Engineer: How does a small protein hold on to a site made mostly of loops, where positively charged arginines and lysines lie among exposed nonpolar side chains? The target is a bacterial DUF4326 domain-containing protein, and the binder is an 81-residue minibinder.

The target sequence is: MSRRILKTADDRAVAQRVQLSRRKGWRKPDGTIVIARPGYWGNPFVIGRTPREHRERDPRLWEHGGLATYADDHPLTRAEAVGAYRAWFPTAVGRTGRALAEEAGEVLRGHDLACWCPLDGPCHGDVLLEAAAT

The starting binder is: NPDEVVDLTPEEANAFTSESWDLVHDFVLEHLGDGSERVLRLYAEFYARAAKLIWRFVNSEISAAQFERAIRALQADIAAR

Modelled complex:
């Protein structure tokens, strides 16, 4: 596989995910936006939480995601939580009453996005990066 | 060792912050339900201060244990007012 080639020598890299770290000395890069819970851009579908727990804590969310296809006591995997976010996000409305995807395009465009998720695995940040690029 | 994990892995920190926010929200639901202007101001103050503590944790300014102590102190302060 050929190495990735940038458009020009001074082109900026496409906005990317950054993994948050607890390692001593690690600092979040300037201009990076945290998208982990409980921030505004957090994934409301929580890894390890069951559909029952989601329904109890946020009944509105139960109606929008594909969580009804899982047993009530089934803890969500990371892939399942991200999949639920991807399904939900097109219908998501932010605090201003606007589509969350529209807000993503205004607020997140051009910013790297930080979450706890491994960079080589699924993250709702992938959905946000896609929305912010449009 | 500058590369040493301070107290939690990223996966543990994700769970910890998620659980911590659940506790913040539960405290609000239990204590601030009457809707008066005074109570709503305390509510907004509590959420703002809790969010700052979670931010300090995310930025590795405080440990998980320090966060837990600070949240308890915040809850006690708000409950007394």
């Amino acid at each position: 596989m050929s190495r990735r080639i940038l458009k020009t020598a001074d082109d900026r890299a496409v906005a990317q995910r950054v993994q948050l770290s607890r390692r001593k000395g690690w600092r979040k890069p300037d201009g990076t936006i945290v998208i982990a819970r409980p921030g505004y851009w957090g994934n409301p579908f929580v890894i390890g939480r069951t559909p029952r727990e989601h329904r109890e804590r946020d009944p509105r969310l139960w109606e929008h995601g594909g969580l009804a296809t899982y047993a009530d006591d089934h803890p969500l995997t990371r892939a399942e939580a991200v999949g639920a976010y991807r399904a939900w996000f097109p219908t998501a409305v932010g605090r201003t009453g606007r589509a969350l995807a529209e807000e993503a395009g205004e607020v997140l465009r051009g910013h790297d996005l930080a979450c706890w998720c491994p960079l080589d695995g699924p993250c709702h940040g992938d959905v946000l990066l896609e929305a912010a690029a449009t | 060792n500058p590369d040493e994990v301070v107290d939690l892995t990223p996966e543990e920190a994700n769970a910890f912050t998620s659980e911590s926010w659940d506790l913040v929200h539960d405290f609000v639901l239990e204590h601030l339900g009457d809707g008066s202007e005074r109570v709503l101001r305390l509510y907004a103050e509590f959420y703002a201060r809790a969010a700052k503590l979670i931010w300090r944790f995310v930025n590795s300014e405080i440990s998980a244990a320090q966060f837990e102590r600070a949240i308890r102190a915040l809850q006690a302060d708000i409950a007394a007012r």

Analyst: Every structure and outcome here is a computed prediction, and none is a measurement.

Engineer: The first mutant is D7E. In the binder's opening loop, D7 forms a salt bridge with target R22. What happens?

Analyst: It ranks far lower than the start, with no reliable placement on the target. Glutamate keeps the charge, so its extra length may be what disturbs this loop.

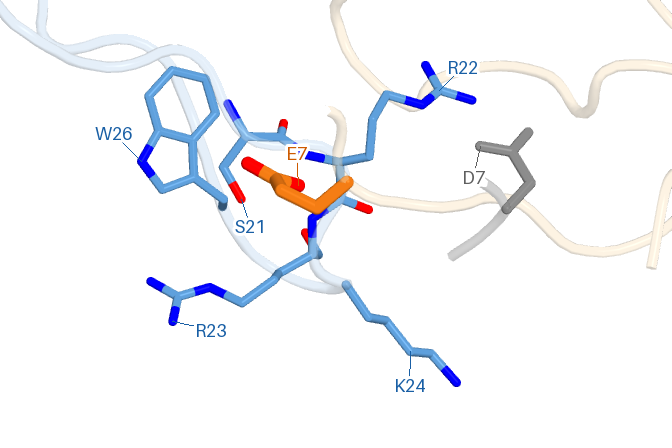
D7E overlaid on the earlier pose, with the old side chain gray, the new one orange, and target residues including R22 and K24 blue. Each close-up shows one of several predicted models, with close polar atoms joined by dashes; a bond that most other predictions lack is treated as absent in the text.

Engineer: What about N14E/W21G, both in helix 1? N14 lies against target W116, and W21 against target P38.

Analyst: This ranks higher and becomes the best design so far. E14 stays against target W116 and adds a salt bridge to target R78, while G21 only grazes target R37 and P38. Binder T17 and S18 gain hydrogen bonds to target W116 and R37, respectively. Removing the bulky ring may let the helix settle closer, but neither replacement can take sole credit.

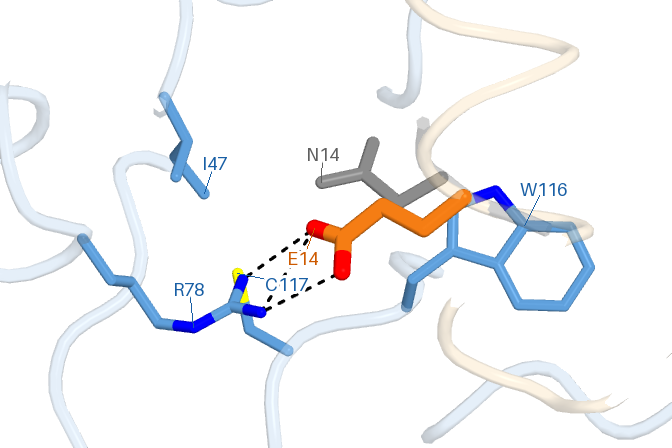
N14E beside target I47, R78, W116 and C117.

Engineer: With both carried forward, consider F57A. In helix 2, F57 rests on target R22 and hydrogen-bonds to it through the backbone.

Analyst: The mutant ranks far lower, and its pose is uncertain. Alanine has the same backbone groups, so the missing ring, a flat surface for arginine to lie against, is the likely cause.

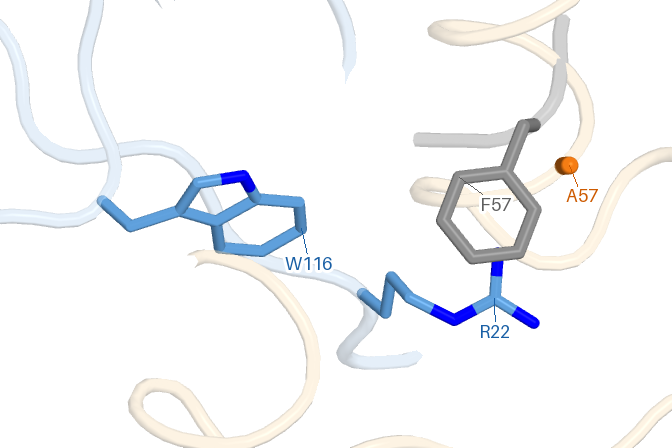
F57A overlaid on the earlier pose, near target R22 and W116.

Engineer: And F57N, putting an amide where that ring meets target R22?

Analyst: Far lower as well. The binder shifts, and N57 makes no consistent contact. A small polar group probably cannot supply the ring's packing.

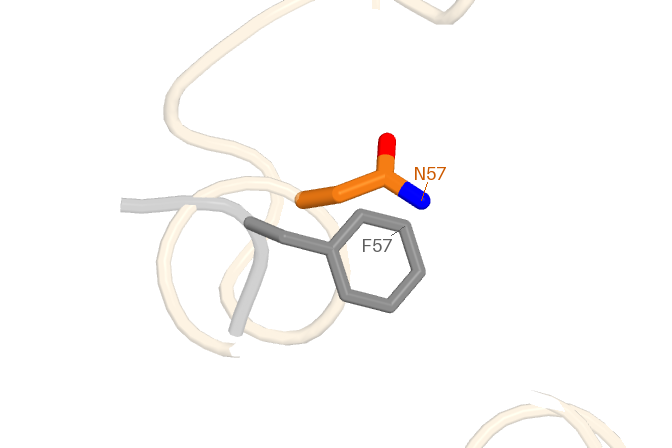
F57N with the old binder overlaid on the new pose and no target residue close enough to show.

Engineer: In helix 1, T17 hydrogen-bonds to target W116. How does T17I fare?

Analyst: It ranks far lower. I17 presses against target P38 and W116 but has no hydroxyl to offer. Despite those nonpolar neighbours, the spot seems to suit a small polar side chain.

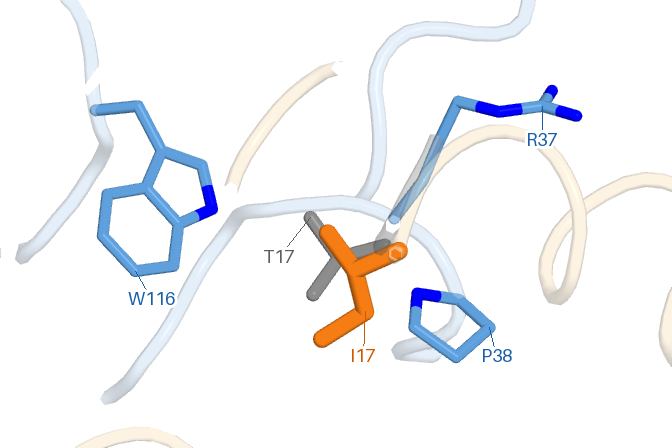
T17I among target R37, P38 and W116.

Engineer: T17W/F57E changes both the threonine bonded to target W116 and the ring on target R22. What follows?

Analyst: A far lower ranking, without a dependable pose. Tryptophan may crowd the helix face, and glutamate may lack the needed packing surface, but their effects cannot be separated.

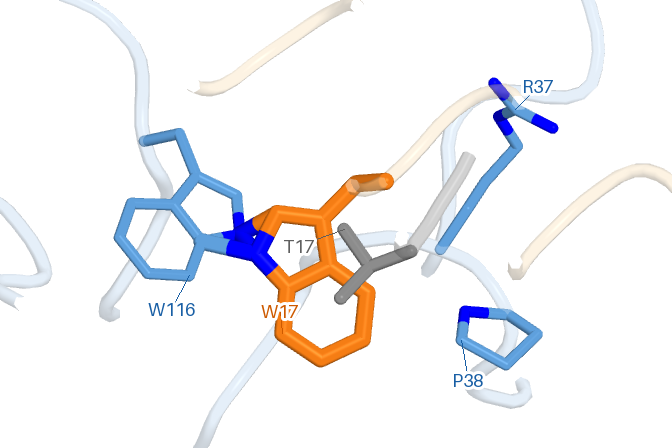
T17W with target R37, P38 and W116.

Engineer: Take N1Q/F57Y. Binder N1 just brushes target K24, while F57 sits on target R22.

Analyst: This pair ranks far lower. The binder moves, and neither new residue keeps a regular contact. Given the other replacements of F57, I suspect tyrosine's hydroxyl fits poorly, though N1Q could contribute.

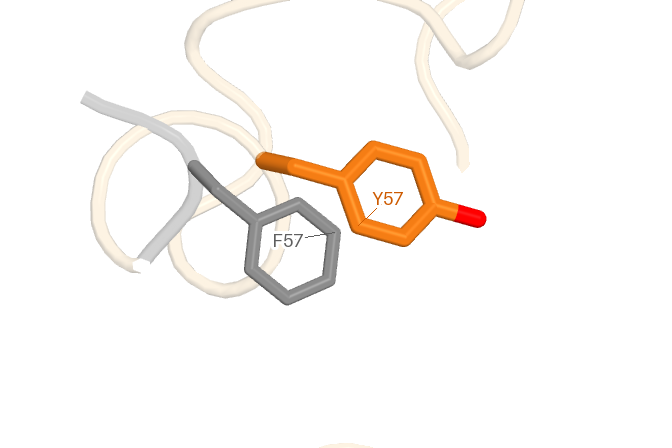
F57Y with the old binder superimposed on the new pose and no target residue within drawing range.

Engineer: What does G21K do, where the binder's glycine skims target R37 and P38?

Analyst: It ranks far lower, and no convincing complex emerges. Lysine probably needs room this helix face lacks, and it brings positive charge toward an arginine.

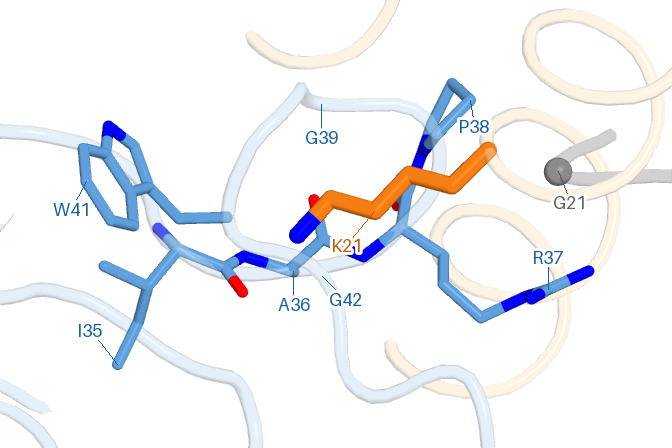
G21K overlaid on the earlier pose, near target R37, P38 and G39.

Engineer: On helix 2, Y43 contacts target Y40 and R95. How about Y43M?

Analyst: It ranks about the same, so Y43 stays. M43 retains the contact with target R95 only, suggesting that ring-to-ring packing is dispensable here.

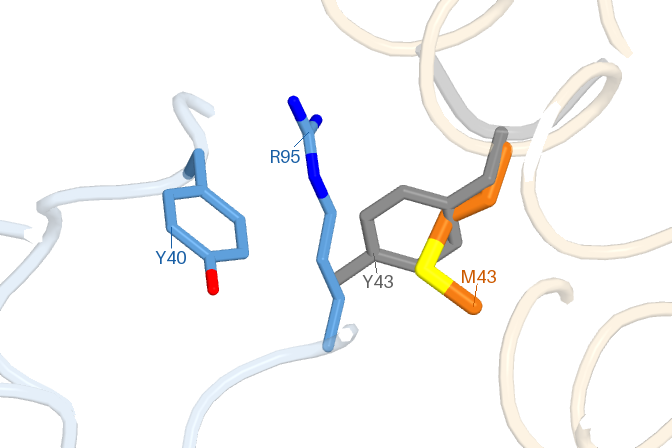
Y43M beside target Y40 and R95.

Engineer: Binder D22, in helix 1, forms salt bridges with target R37, R49 and R57. What comes of D22P?

Analyst: The design ranks far lower and cannot be placed with confidence. Proline removes the charge facing that arginine cluster and tends to disrupt helices, and either could explain the drop.

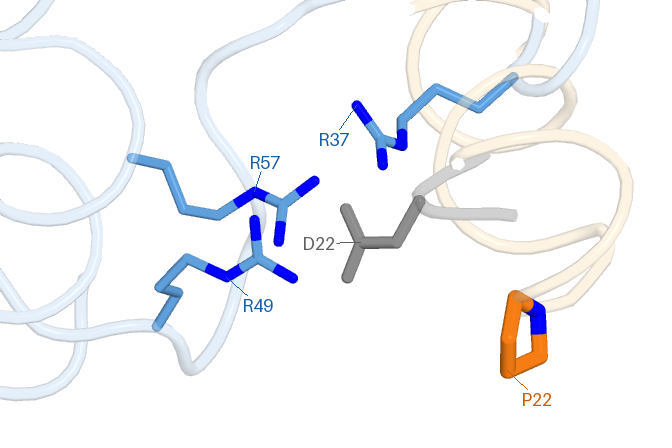
D22P overlaid on the earlier pose, with target R37, R49 and R57.

Engineer: And P2Y? Near the binder's amino terminus, P2 has only glancing contact with target R23 and K24.

Analyst: That ranks lower. Y2 finds no lasting partner, and binder N59 loses hydrogen bonds to target R27 and K28. The local contacts do not explain this.

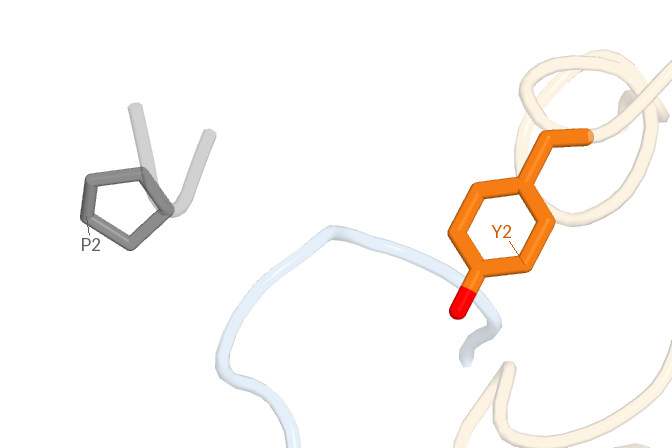
P2Y with the old binder overlaid on the new pose and no target residue near enough to draw.

Engineer: Now E14I/I54L. Binder E14 pairs with target R78 and touches W116; I54, in helix 2, lies on target V34 and P38.

Analyst: The ranking is essentially unchanged, and neither is kept. I14 gives up the salt bridge but still meets target W116, and L54 preserves the nonpolar contacts. The salt bridge thus seems optional, although the replacements might offset each other.

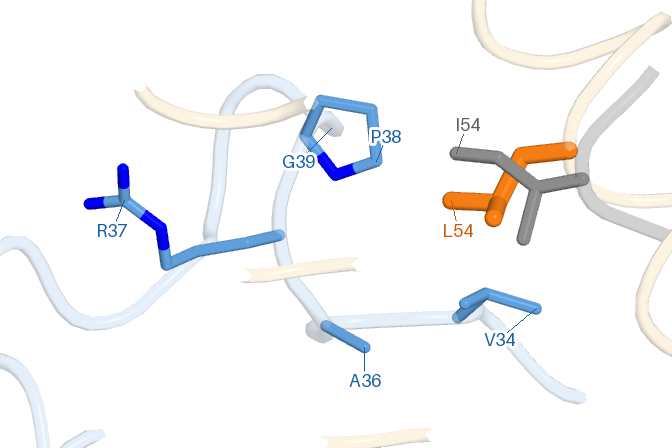
I54L near target V34, A36 and P38.

Engineer: In helix 1, S20 sits against target P38. What is the result of S20M?

Analyst: It ranks higher, making it the best design so far. M20 meets the same proline, and its longer, nonpolar side chain plausibly covers the ring better. The salt bridge from binder D7 to target R22 disappears, so that pairing appears not to be essential.

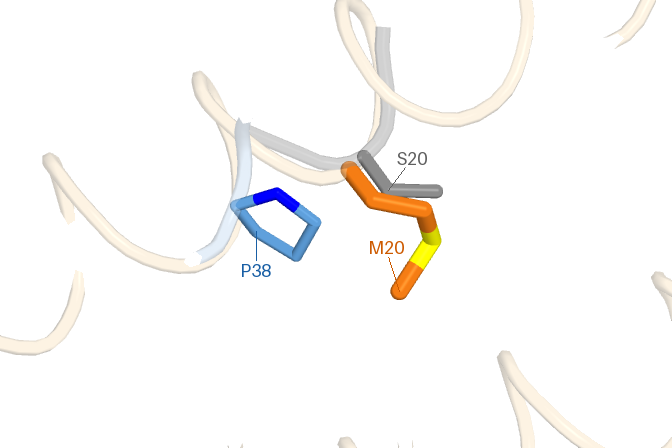
S20M next to target P38.

Engineer: Keeping M20, what about V24Y? Binder V24 also touches target P38, one helical turn along.

Analyst: This ranks far lower. Y24 still reaches the proline, but binder L32, G33 and L40 lose their contacts with target R95. The larger ring may push that part of the interface apart.

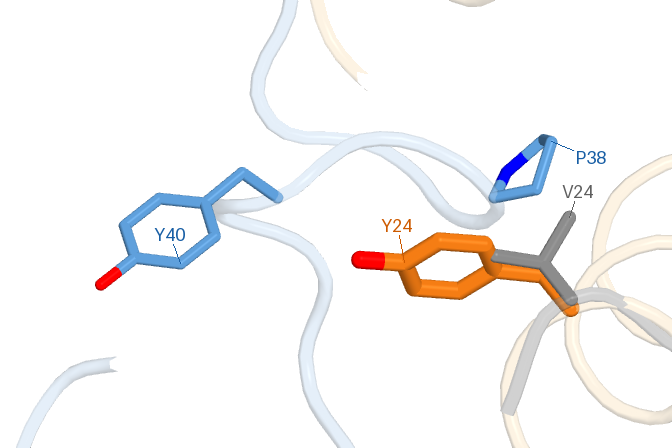
V24Y beside target P38 and Y40.

Engineer: Y47, on helix 2, lies over target G39 and Y40. Where does Y47Q land?

Analyst: About level, so Y47 remains. Q47 scarcely reaches target Y40, while binder H25 gains a hydrogen bond to target R57. Either the ring adds little or the new bond compensates.

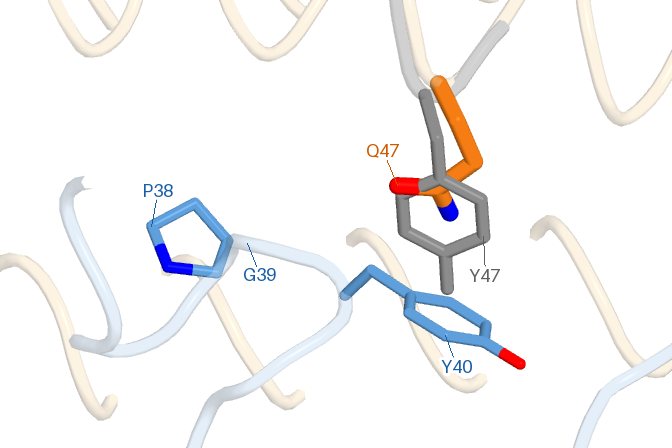
Y47Q with target P38, G39 and Y40.

Engineer: In the same helix, W55 leans on target K28. What does W55D give?

Analyst: It ranks higher and is now the best design so far. D55 maintains contact with that lysine and adds a salt bridge to it. Complementing the charge apparently serves better than laying a large ring beside it.

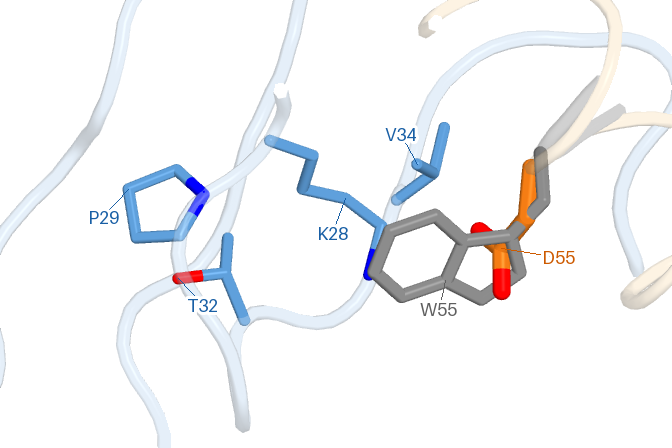
W55D near target K28, P29, T32 and V34.

Engineer: With D55 in place, consider A13L. In helix 1, A13 nestles against target W116.

Analyst: The mutant ranks lower. L13 still touches the tryptophan, but binder D7, L8 and E14 lose interactions with target K24, R22 and R78, respectively. Leucine's bulk probably nudges its neighbours out of position.

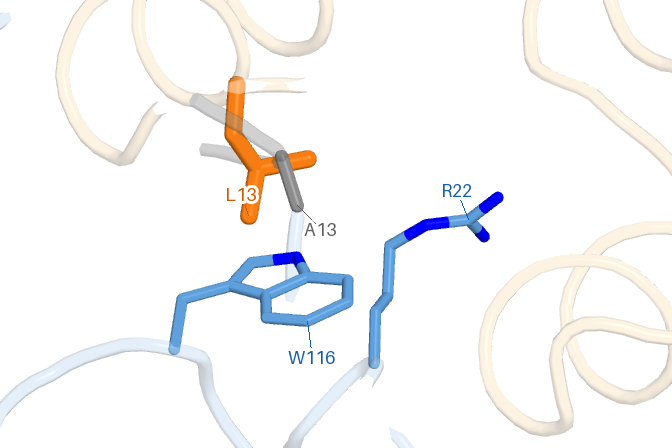
A13L with target R22 and W116.

Engineer: In the loop after helix 1, the backbone of G33 hydrogen-bonds to target R95. How does G33S compare?

Analyst: It ranks much the same and is not carried forward. S33 has no persistent contact, and binder L40 also leaves target R95, so those interactions seem to count for little by themselves.

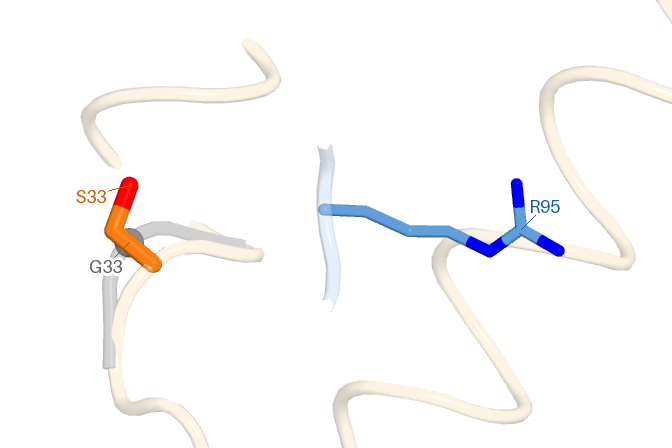
G33S near target R95.

Engineer: And P10I/D34Y? P10, in helix 1, lightly touches target Q19, L20 and W116, while the backbone of binder loop residue D34 bonds to target R95.

Analyst: There is no appreciable change in rank, so neither is kept. I10 settles against target Q19 and W116, Y34 has no stable partner, and the binder's opening loop rearranges its contacts. Gains and losses may cancel.

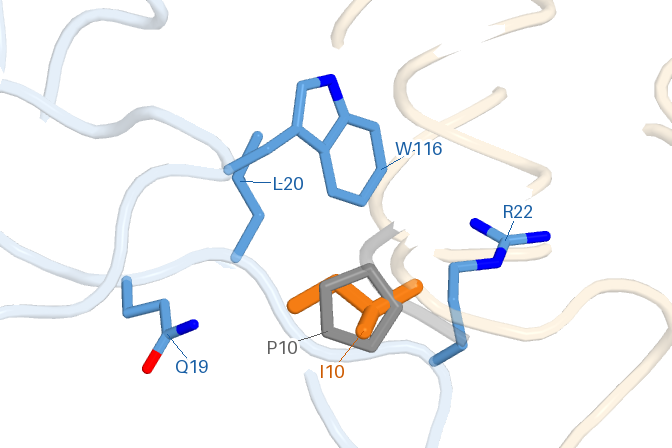
P10I among target Q19, L20, R22 and W116.

Engineer: Which design ranks highest overall?

Analyst: The one carrying N14E/S20M/W21G/W55D. It ranks far higher than the start, and its interface is predicted with confidence.

Its sequence is: NPDEVVDLTPEEAEAFTSEMGDLVHDFVLEHLGDGSERVLRLYAEFYARAAKLIDRFVNSEISAAQFERAIRALQADIAAR

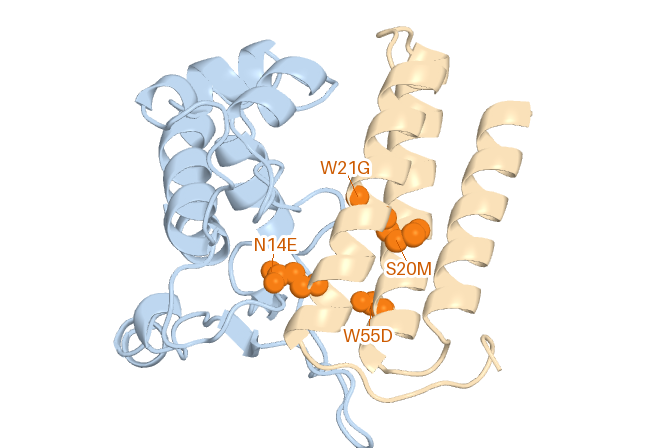
The final complex, with the target pale blue, the binder pale orange and side chains that differ from the start as orange spheres.

Engineer: What does this target want from a binder?

Analyst: The predictions favor acidic side chains facing its positive charges. Binder D22 meets target R37, R49 and R57, and binder D55 meets target K28. Binder E14 pairs with target R78, though its own contribution is unresolved. Charge alone is not enough, since binder position 7 prefers aspartate to glutamate.

They also favor a close fit of helix 1 against target R37, P38 and W116. That means compact side chains at binder A13, G21 and V24, a small polar one at T17, and flexible nonpolar packing at M20. On helix 2, phenylalanine is the preferred residue at position 57, against target R22 and W116. Binder Y43, Y47 and the loop beside target R95 look more tolerant.

The changes to avoid, as far as predicted binding goes, are added bulk at binder positions 13, 17 and 24, lysine at 21, proline at 22, and replacement of F57, even by a close relative such as tyrosine.